Side-chain substitutions in a nanobody designed against an ArsR family transcriptional regulator

The target was a bacterial ArsR family transcriptional regulator with the sequence: MSKQRPSEICNVVATIRVIAGKWKPLILWHLFSGTRRFGELRRLMPEVTEKMLVQQLRELEADELVRREVYPQVPPKVEYSLTDHGRTIRPVLNQMSRWGQAQIERTGETHEGSEESVETVGARPRRKQAAR

The starting nanobody, numbered sequentially rather than by an antibody scheme, was: QWQLVESGGGLVQAGGSLRLSCTASGFTVSINPNGWYRQTAGNEREWVAFIDVLGTTYYADSVKGRFTISRDNAKNTVYLQMNSLKPEDTAVYYCATFDDSGESYEDIKTYWGQGTPVTVSS

Here is the predicted structure of the unmutated complex.
């Protein structure tokens, strides 16, 4: 199939196709700080199921934003990192974070009395025990 | 309790094939990396094949193109299809799984099966 829509593709839609979903931006965010093993990503995002994290990482790798390196030792070390292309999305995520922060402040002001901190969105997940 | 049980080993002539199976109980193979290793008398266990959490497969050079690792999540089983077998493939084959639930790489726990012997006659 030839691509019929280069002039019709909304640039925002192209971005959404790559980073859509609750977890892809968070995975990318955690990988900006360095290489991570699967278990580390699970612990950084305890609310995501393992099945979902697997699915999201496969999609990010297929889109060439994330690469995987394996060291076949005992135990094996499998590390995820950003590709050069993946690193280029950082300004997009930063602006999403800024917009999100403003949105939380706006909503909190609308029904003030909430105890939420304005810093809770985009921060690392709370260190809640995964036992829940 | 967590257990791995290998099966499918035996005696086979050179050029033949075997399929090894490794059935897990007490845990799920689909969310852990899995590997096959082999050992001859007096030697360290040698890595043969590995399948990671995402399902990507990796092989030692000595078996690449001849062996295939796969996983059947519905049966909680990992397989090693061994084709074009050679006398040097004679070994006890072990499956392993790796639990990366700890905080660091050093905390990864390795679980081994009991081993299944494979003998390839010339």
């Amino acid at each position: 199939m030839s691509k019929q829509r280069p002039s019709e593709i909304c640039n925002v839609v192209a971005t959404i196709r790559v980073i859509a979903g609750k977890w892809k931006p968070l995975i990318l965010w955690h990988l900006f700080s360095g290489t991570r093993r699967f278990g580390e990503l699970r612990r950084l995002m305890p609310e995501v199921t393992e099945k979902m994290l697997v699915q999201q990482l496969r999609e990010l790798e297929a889109d060439e934003l994330v690469r995987r390196e394996v060291y076949p030792q005992v135990p094996p070390k499998v590390e995820y990192s950003l590709t050069d292309h993946g690193r280029t999305i950082r300004p997009v995520l930063n602006q999403m974070s800024r917009w999100g922060q403003a949105q939380i402040e706006r909503t909190g002001e609308t029904h003030e009395g909430s105890e939420e901190s304005v810093e809770t969105v985009g921060a690392r997940p709370r260190r809640k025990q995964a036992a829940r | 309790q967590w257990q791995l049980v290998e099966s499918g080993g035996g005696l086979v002539q050179a050029g033949g094939s075997l399929r090894l199976s490794c059935t897990a109980s007490g845990f799920t193979v689909s969310i852990n990396p899995n590997g096959w290793y082999r050992q001859t008398a007096g030697n360290e266990r040698e890595w043969v094949a590995f399948i990671d959490v995402l399902g990507t497969t990796y092989y030692a050079d000595s078996v690449k193109g001849r062996f295939t690792i796969s996983r059947d999540n519905a049966k909680n089983t990992v397989y090693l299809q061994m084709n074009s077998l050679k006398p040097e493939d004679t070994a006890v084959y072990y499956c392993a799984t790796f639990d990366d639930s700890g905080e660091s790489y050093e905390d990864i726990k390795t679980y081994w099966g009991q081993g299944t012997p494979v003998t390839v006659s010339s």

All structures and outcomes described here were computed predictions, and none was tested by experiment.

The first mutant carried Ser104Asn in CDR3, which left predicted affinity about where it was. Both serine and asparagine only grazed the target's Arg37, so the longer polar side chain apparently had little to engage. The nanobody's Tyr105 gained packing against target Gln73 without evident benefit, and the starting design remained the baseline.

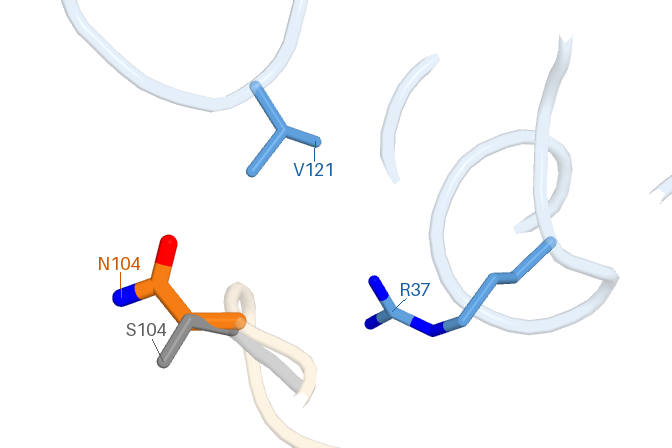
Ser104Asn with target Arg37 and Val121, the earlier nanobody laid onto the new pose, showing the old side chain in gray, the new one in orange and target residues in blue. Throughout, dashed lines are the polar contacts of just the one model drawn; the description keeps to bonds found in a majority of the models.

Grafting Thr56Asp onto CDR2 of the baseline left its modelled grip essentially unchanged. Threonine had rested against the target's Arg68 and hydrogen bonded to it. Aspartate kept the packing and formed a salt bridge, but also placed its negative charge near target Glu61. Attraction and repulsion may have cancelled, and the substitution was not kept.

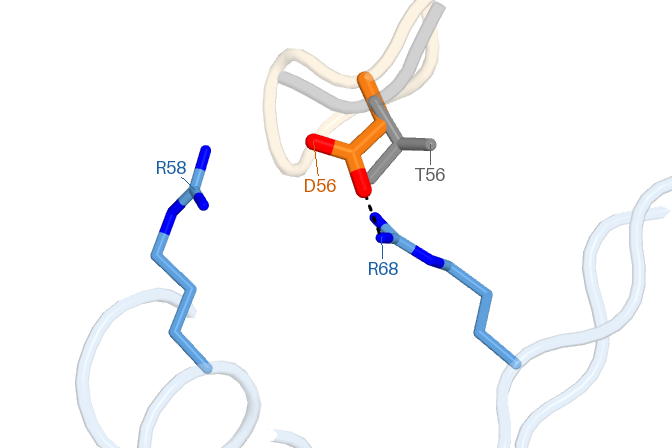
Thr56Asp with target Arg58 and Arg68.

Pro33Leu in CDR1 and Gly102Pro in CDR3 together seemed to enhance predicted affinity. Pro33 had made no consistent contact, whereas leucine reached the target's Pro76. The backbone hydrogen bonds of nanobody residues 100 and 102 moved from target Arg43 to Arg37. The nanobody's Glu103 also gained a backbone bond to that Arg37 and packing against Arg43, while its Tyr105 lost packing against Arg37. Added hydrophobic contact and a stiffer CDR3 were both plausible causes, but could not be separated. Both substitutions entered the baseline.

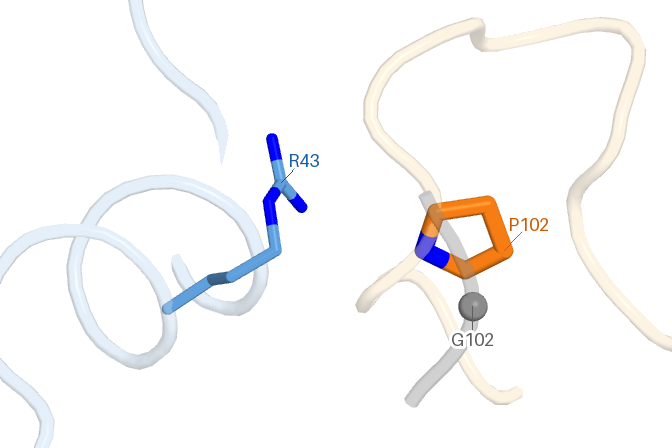
Gly102Pro with target Arg43.

With Val53Gly in CDR2 and Ser101Asp in CDR3, predicted binding deteriorated sharply relative to the baseline. Val53 had lain against the target's Phe38, and the backbone of Ser101 had bonded to target Arg43. The mutant could not be placed reliably, so its contacts were unknown. Glycine may have uncovered the aromatic ring, or aspartate may have fitted poorly beside the nanobody's already acidic Asp100. Neither was retained.

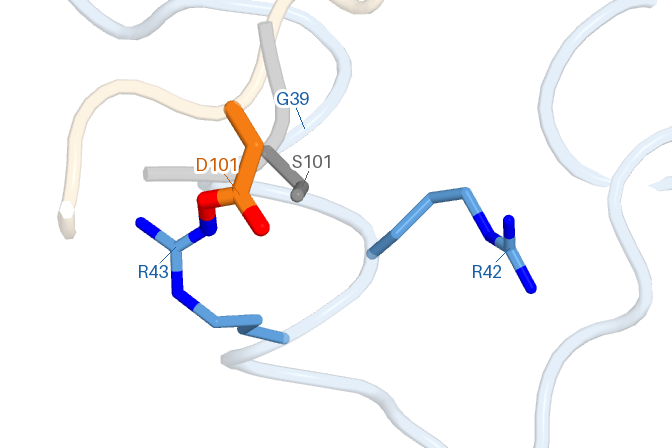
Ser101Asp with target Gly39, Arg42 and Arg43.

Thr56Asp was tried again on the updated baseline, and computed binding was practically unaltered. As before, a salt bridge replaced the hydrogen bond to target Arg68, at the likely cost of repulsion from target Glu61. Threonine stayed in place.

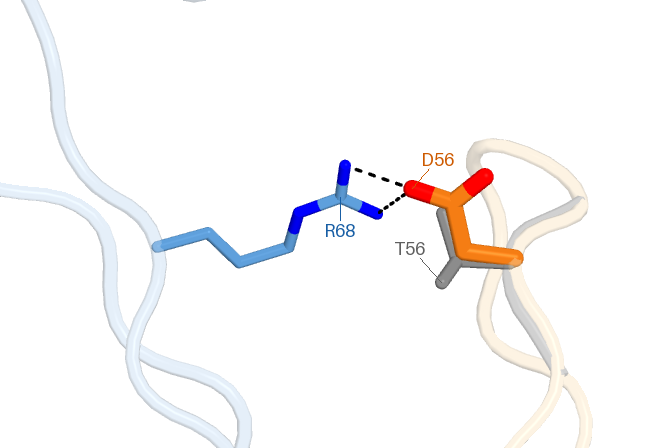
Thr56Asp with target Arg68.

The Phe98Leu mutant, in CDR3, was predicted to be severely impaired. Phenylalanine had packed against the target's Pro75 and Pro76, and with leucine no dependable binding arrangement emerged. Aromatic faces pair well with proline rings, which suggested that a smaller, branched side chain could not cover this loop despite being hydrophobic. The baseline kept Phe98.

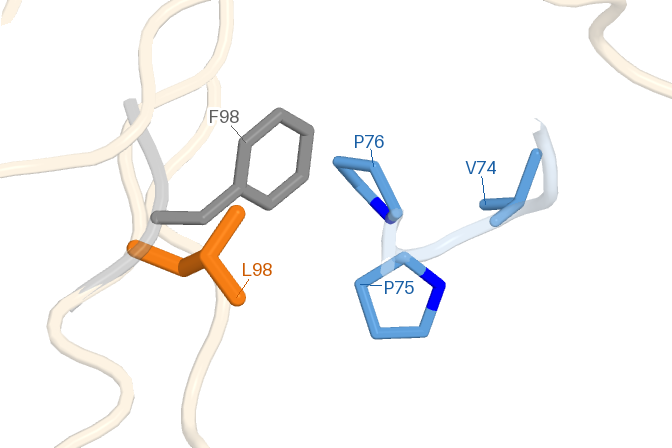
Phe98Leu with target Val74, Pro75 and Pro76.

Val53Pro in CDR2 improved predicted affinity for the target. Like valine, proline lay against target Phe38, and the differences appeared elsewhere. The nanobody's Ile31, Phe50 and Ser101 gained packing against the target's Arg42, Pro72 and Gly39, respectively, while its Glu103 lost packing against target Arg43. Proline restricts the backbone and may have seated the surrounding loops more favorably. This mutant became the baseline.

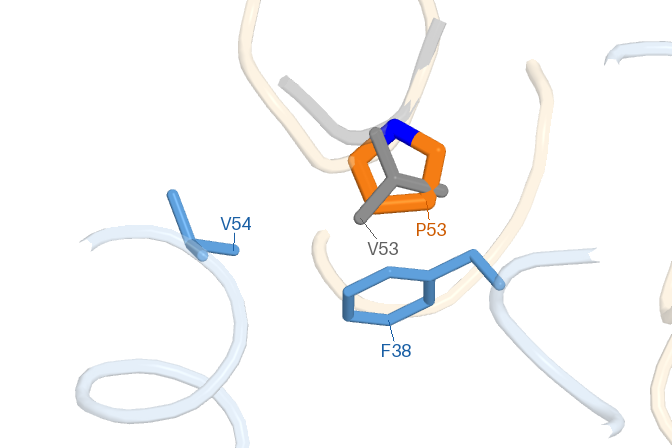
Val53Pro with target Phe38 and Val54.

Introducing Glu103Pro into CDR3 made no appreciable difference to the modelled hold on the target. Proline preserved the backbone hydrogen bond to target Arg37 and added packing against target Arg43. The glutamate's charge thus appeared dispensable, even near these arginines, but the substitution was not adopted.

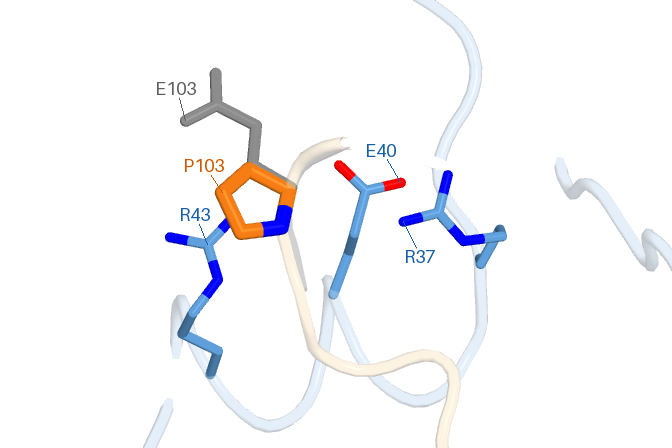
Glu103Pro with target Arg37, Glu40 and Arg43.

Ile31Leu in CDR1, combined with Phe50Leu and Leu54Phe in CDR2, appeared to diminish predicted affinity greatly. Nanobody residue 31 kept target Glu50 but exchanged Arg42 for Lys51. Phe50 had spanned the target's Val70, Pro72, Pro76 and Val78, of which leucine reached only Pro76. At nanobody position 54, phenylalanine gained target Arg68 but lost the packing against Phe38 and the backbone bond to Arg58.

The nanobody's Leu33, Pro53 and Thr56 also lost packing, and new CDR3 contacts, including a salt bridge from Asp100 to target Arg37, did not compensate. A disrupted hydrophobic fit around CDR2 was a likely explanation, although no single substitution could be blamed. All three were discarded.

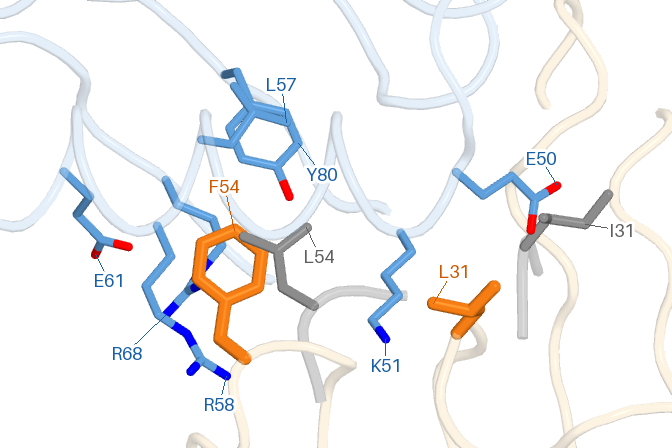
Leu54Phe and Ile31Leu with target Glu50, Lys51, Leu57, Arg58, Glu61, Arg68 and Tyr80.

For Tyr58Phe in CDR2 with Tyr105Ile in CDR3, predicted binding fell below that of the baseline. Phe58 still touched target Val70 but lacked the hydroxyl to bond with Arg68. Tyr105 had hydrogen bonded to the target's Gln73 and the backbone of Pro75 while packing against Pro75 and Lys77, and isoleucine retained only the Lys77 contact. The nanobody's Phe50 also parted from target Pro72. Losing either tyrosine's hydrogen bonds could have contributed, and both tyrosines were kept.

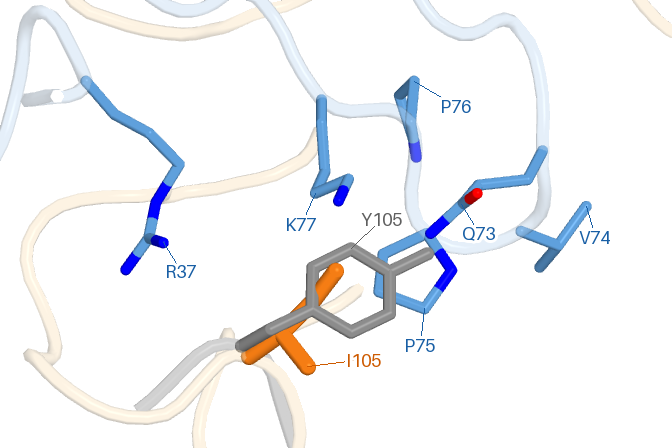
Tyr105Ile with target Arg37 and the stretch from Gln73 to Lys77.

Computed binding was about the same for Glu106Ala in CDR3. Neither glutamate nor alanine made lasting contact with the target, consistent with a position that contributed little to the interface. The baseline did not change.

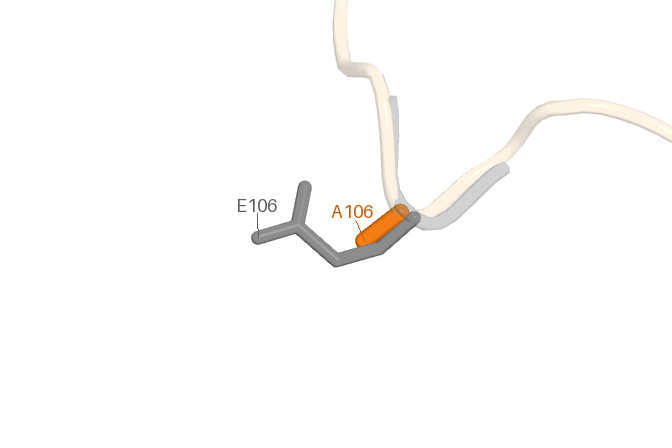
Glu106Ala, with no target residue close enough to be drawn.

Leu54Glu in CDR2 was judged strongly detrimental to predicted binding. Leucine had nestled among the target's Phe38, Val54, Leu57, Arg58 and Tyr80. Glutamate kept the backbone bond to target Arg58 and added a salt bridge to Arg68 and a hydrogen bond to Tyr80, but it lost Phe38 and Leu57 and approached the like charge of Glu61. Elsewhere, the nanobody's Asp52 gained target Val78, and its Phe50 lost target Pro72. The new polar bonds probably could not repay the cost of burying a charge in a largely hydrophobic pocket, and leucine was retained.

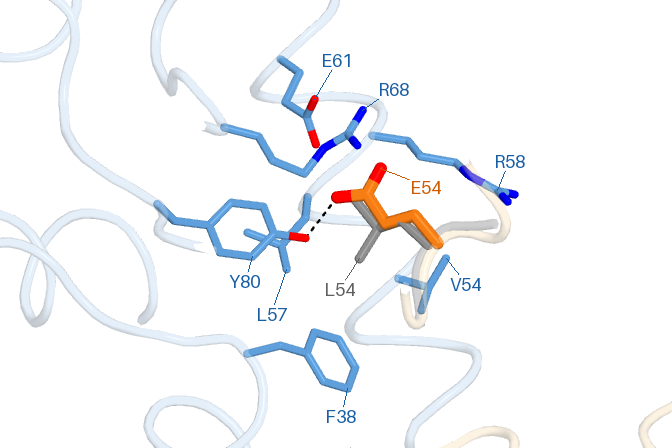
Leu54Glu with target Phe38, Val54, Leu57, Arg58, Glu61, Arg68 and Tyr80.

Leu33Met in CDR1, with Ser101Glu and Tyr105Trp in CDR3, greatly weakened predicted affinity. In the baseline, Leu33 had touched target Pro76 and Val78, Ser101 had sat against target Gly39 and bonded to Arg43, and Tyr105 had engaged target Gln73, Pro75 and Lys77. Each replacement was longer or bulkier, so crowding was conceivable, but the modelled complex was too uncertain to show a cause. None was carried forward.

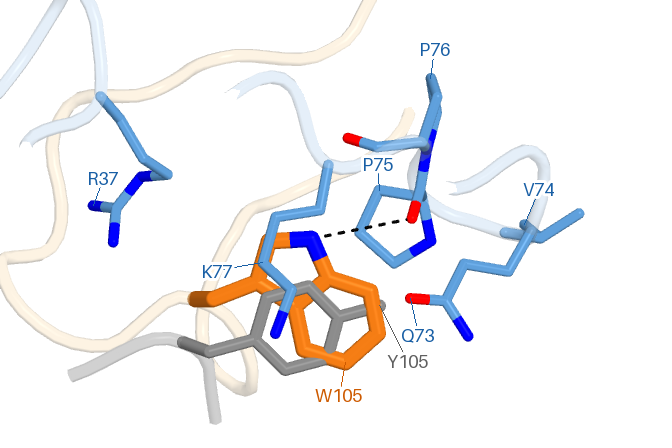
Tyr105Trp with target Arg37 and the stretch from Gln73 to Lys77.

Adding Pro53Gln in CDR2 and Glu103Pro and Thr110Ser in CDR3 tightened the baseline's modelled grip. Gln53 maintained the packing against target Phe38, and the neighboring Leu54 gained contact with target Arg68. Pro103 again kept the bond to target Arg37 and added packing against Arg43, while Ser110, like threonine, only brushed target Pro75. Since Glu103Pro alone had been neutral, the gain presumably involved one of the other substitutions or the combination. All three passed into the baseline.

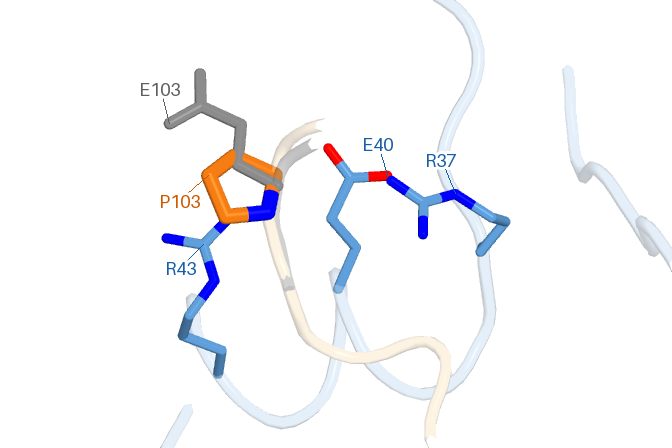
Glu103Pro with target Arg37, Glu40 and Arg43.

The adjacent CDR2 substitutions Gln53Phe and Leu54Trp seemed to reduce predicted affinity drastically. Gln53 had covered target Phe38 and Leu54 had filled the pocket beside it, whereas the mutant had no credible placement on the target. Two large aromatic side chains may have exceeded the available space, although their separate effects were unknown. The pair was rejected.

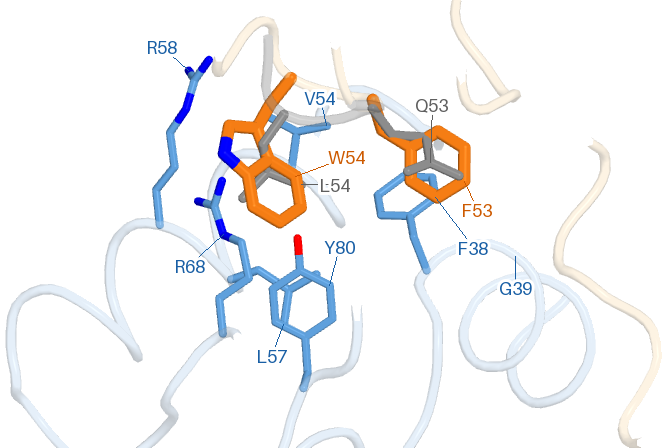
Leu54Trp and Gln53Phe laid onto the earlier design's pose, with target Phe38, Gly39, Val54, Leu57, Arg58, Arg68 and Tyr80.

With Gln53Pro in CDR2 and Ile108Val in CDR3, predicted binding declined relative to the baseline. Proline still met target Phe38, but the nanobody's Leu54 lost target Arg68, the contact it had gained when glutamine arrived. Ile108 had reached both Arg37 and Pro75 of the target, and the shorter valine reached only Pro75. Either loss might have accounted for the decline, and neither substitution was kept.

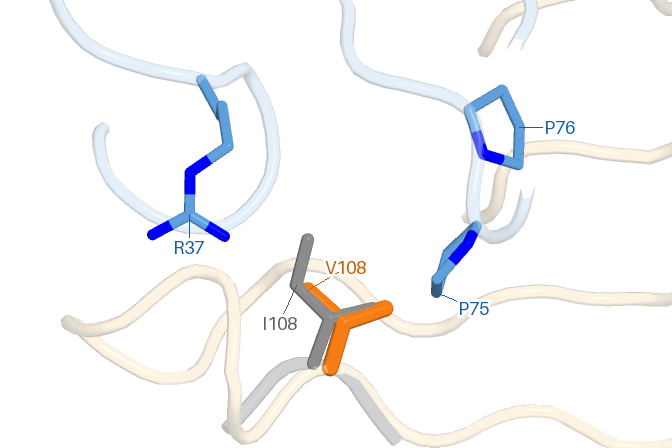
Ile108Val with target Arg37, Pro75 and Pro76.

Weaker binding was computed for Leu54Val in CDR2 with Pro102Arg in CDR3. Valine retained the target's Phe38, Val54 and Leu57 and the backbone bond to Arg58, but no longer packed against Arg58, Arg68 or Tyr80. Arg102 preserved the backbone bond to target Arg37, although the nanobody's Ile108 lost its contact there. An underfilled pocket, a more flexible CDR3 or both could have been responsible, and the baseline stood.

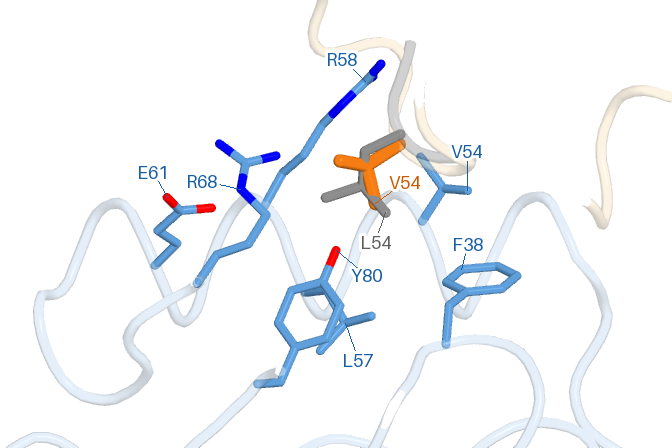
Leu54Val with target Phe38, Val54, Leu57, Arg58, Glu61, Arg68 and Tyr80.

The best design overall carried Pro33Leu, Val53Gln, Gly102Pro, Glu103Pro and Thr110Ser. It was predicted to bind far better than the starting nanobody, through a confidently modelled interface, and its sequence was: QWQLVESGGGLVQAGGSLRLSCTASGFTVSINLNGWYRQTAGNEREWVAFIDQLGTTYYADSVKGRFTISRDNAKNTVYLQMNSLKPEDTAVYYCATFDDSPPSYEDIKSYWGQGTPVTVSS

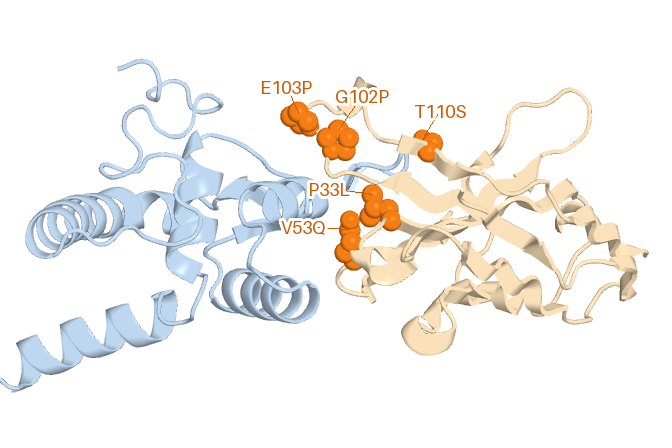
The final complex, with the target in pale blue, the nanobody in pale orange and the side chains that differ from the start as orange spheres.

Taken together, the predictions favored a nanobody that covered the target's proline-rich stretch from Val70 to Val78 with aromatic and hydrophobic side chains. The clearest case was the ring of nanobody Phe98, supported by Leu33, Phe50, Ile108 and the framework residues Tyr37, Trp47 and Trp112. In the pocket lined by target Phe38, Val54, Leu57 and Tyr80, they favored leucine at nanobody position 54, with glutamine or proline beside it at 53.

The favored polar contacts came from nanobody Asp52, Thr56 and Tyr58 around target Arg68, from Tyr105 at target Gln73 and Pro75, and from the CDR3 backbone at positions 100 to 103, which met target Arg37 and Arg43 and accommodated two prolines. The substitutions tried at nanobody positions 56, 104 and 106 offered no predicted gain. The predictions argued most directly against a negative charge at 54 and loss of the aromatic ring at 98. Less certainly, because the evidence came from combined substitutions, they disfavored larger or smaller residues at 54, glycine or phenylalanine at 53, acidic residues at 101, smaller side chains at 50 and 108, and replacement of Tyr58 or Tyr105.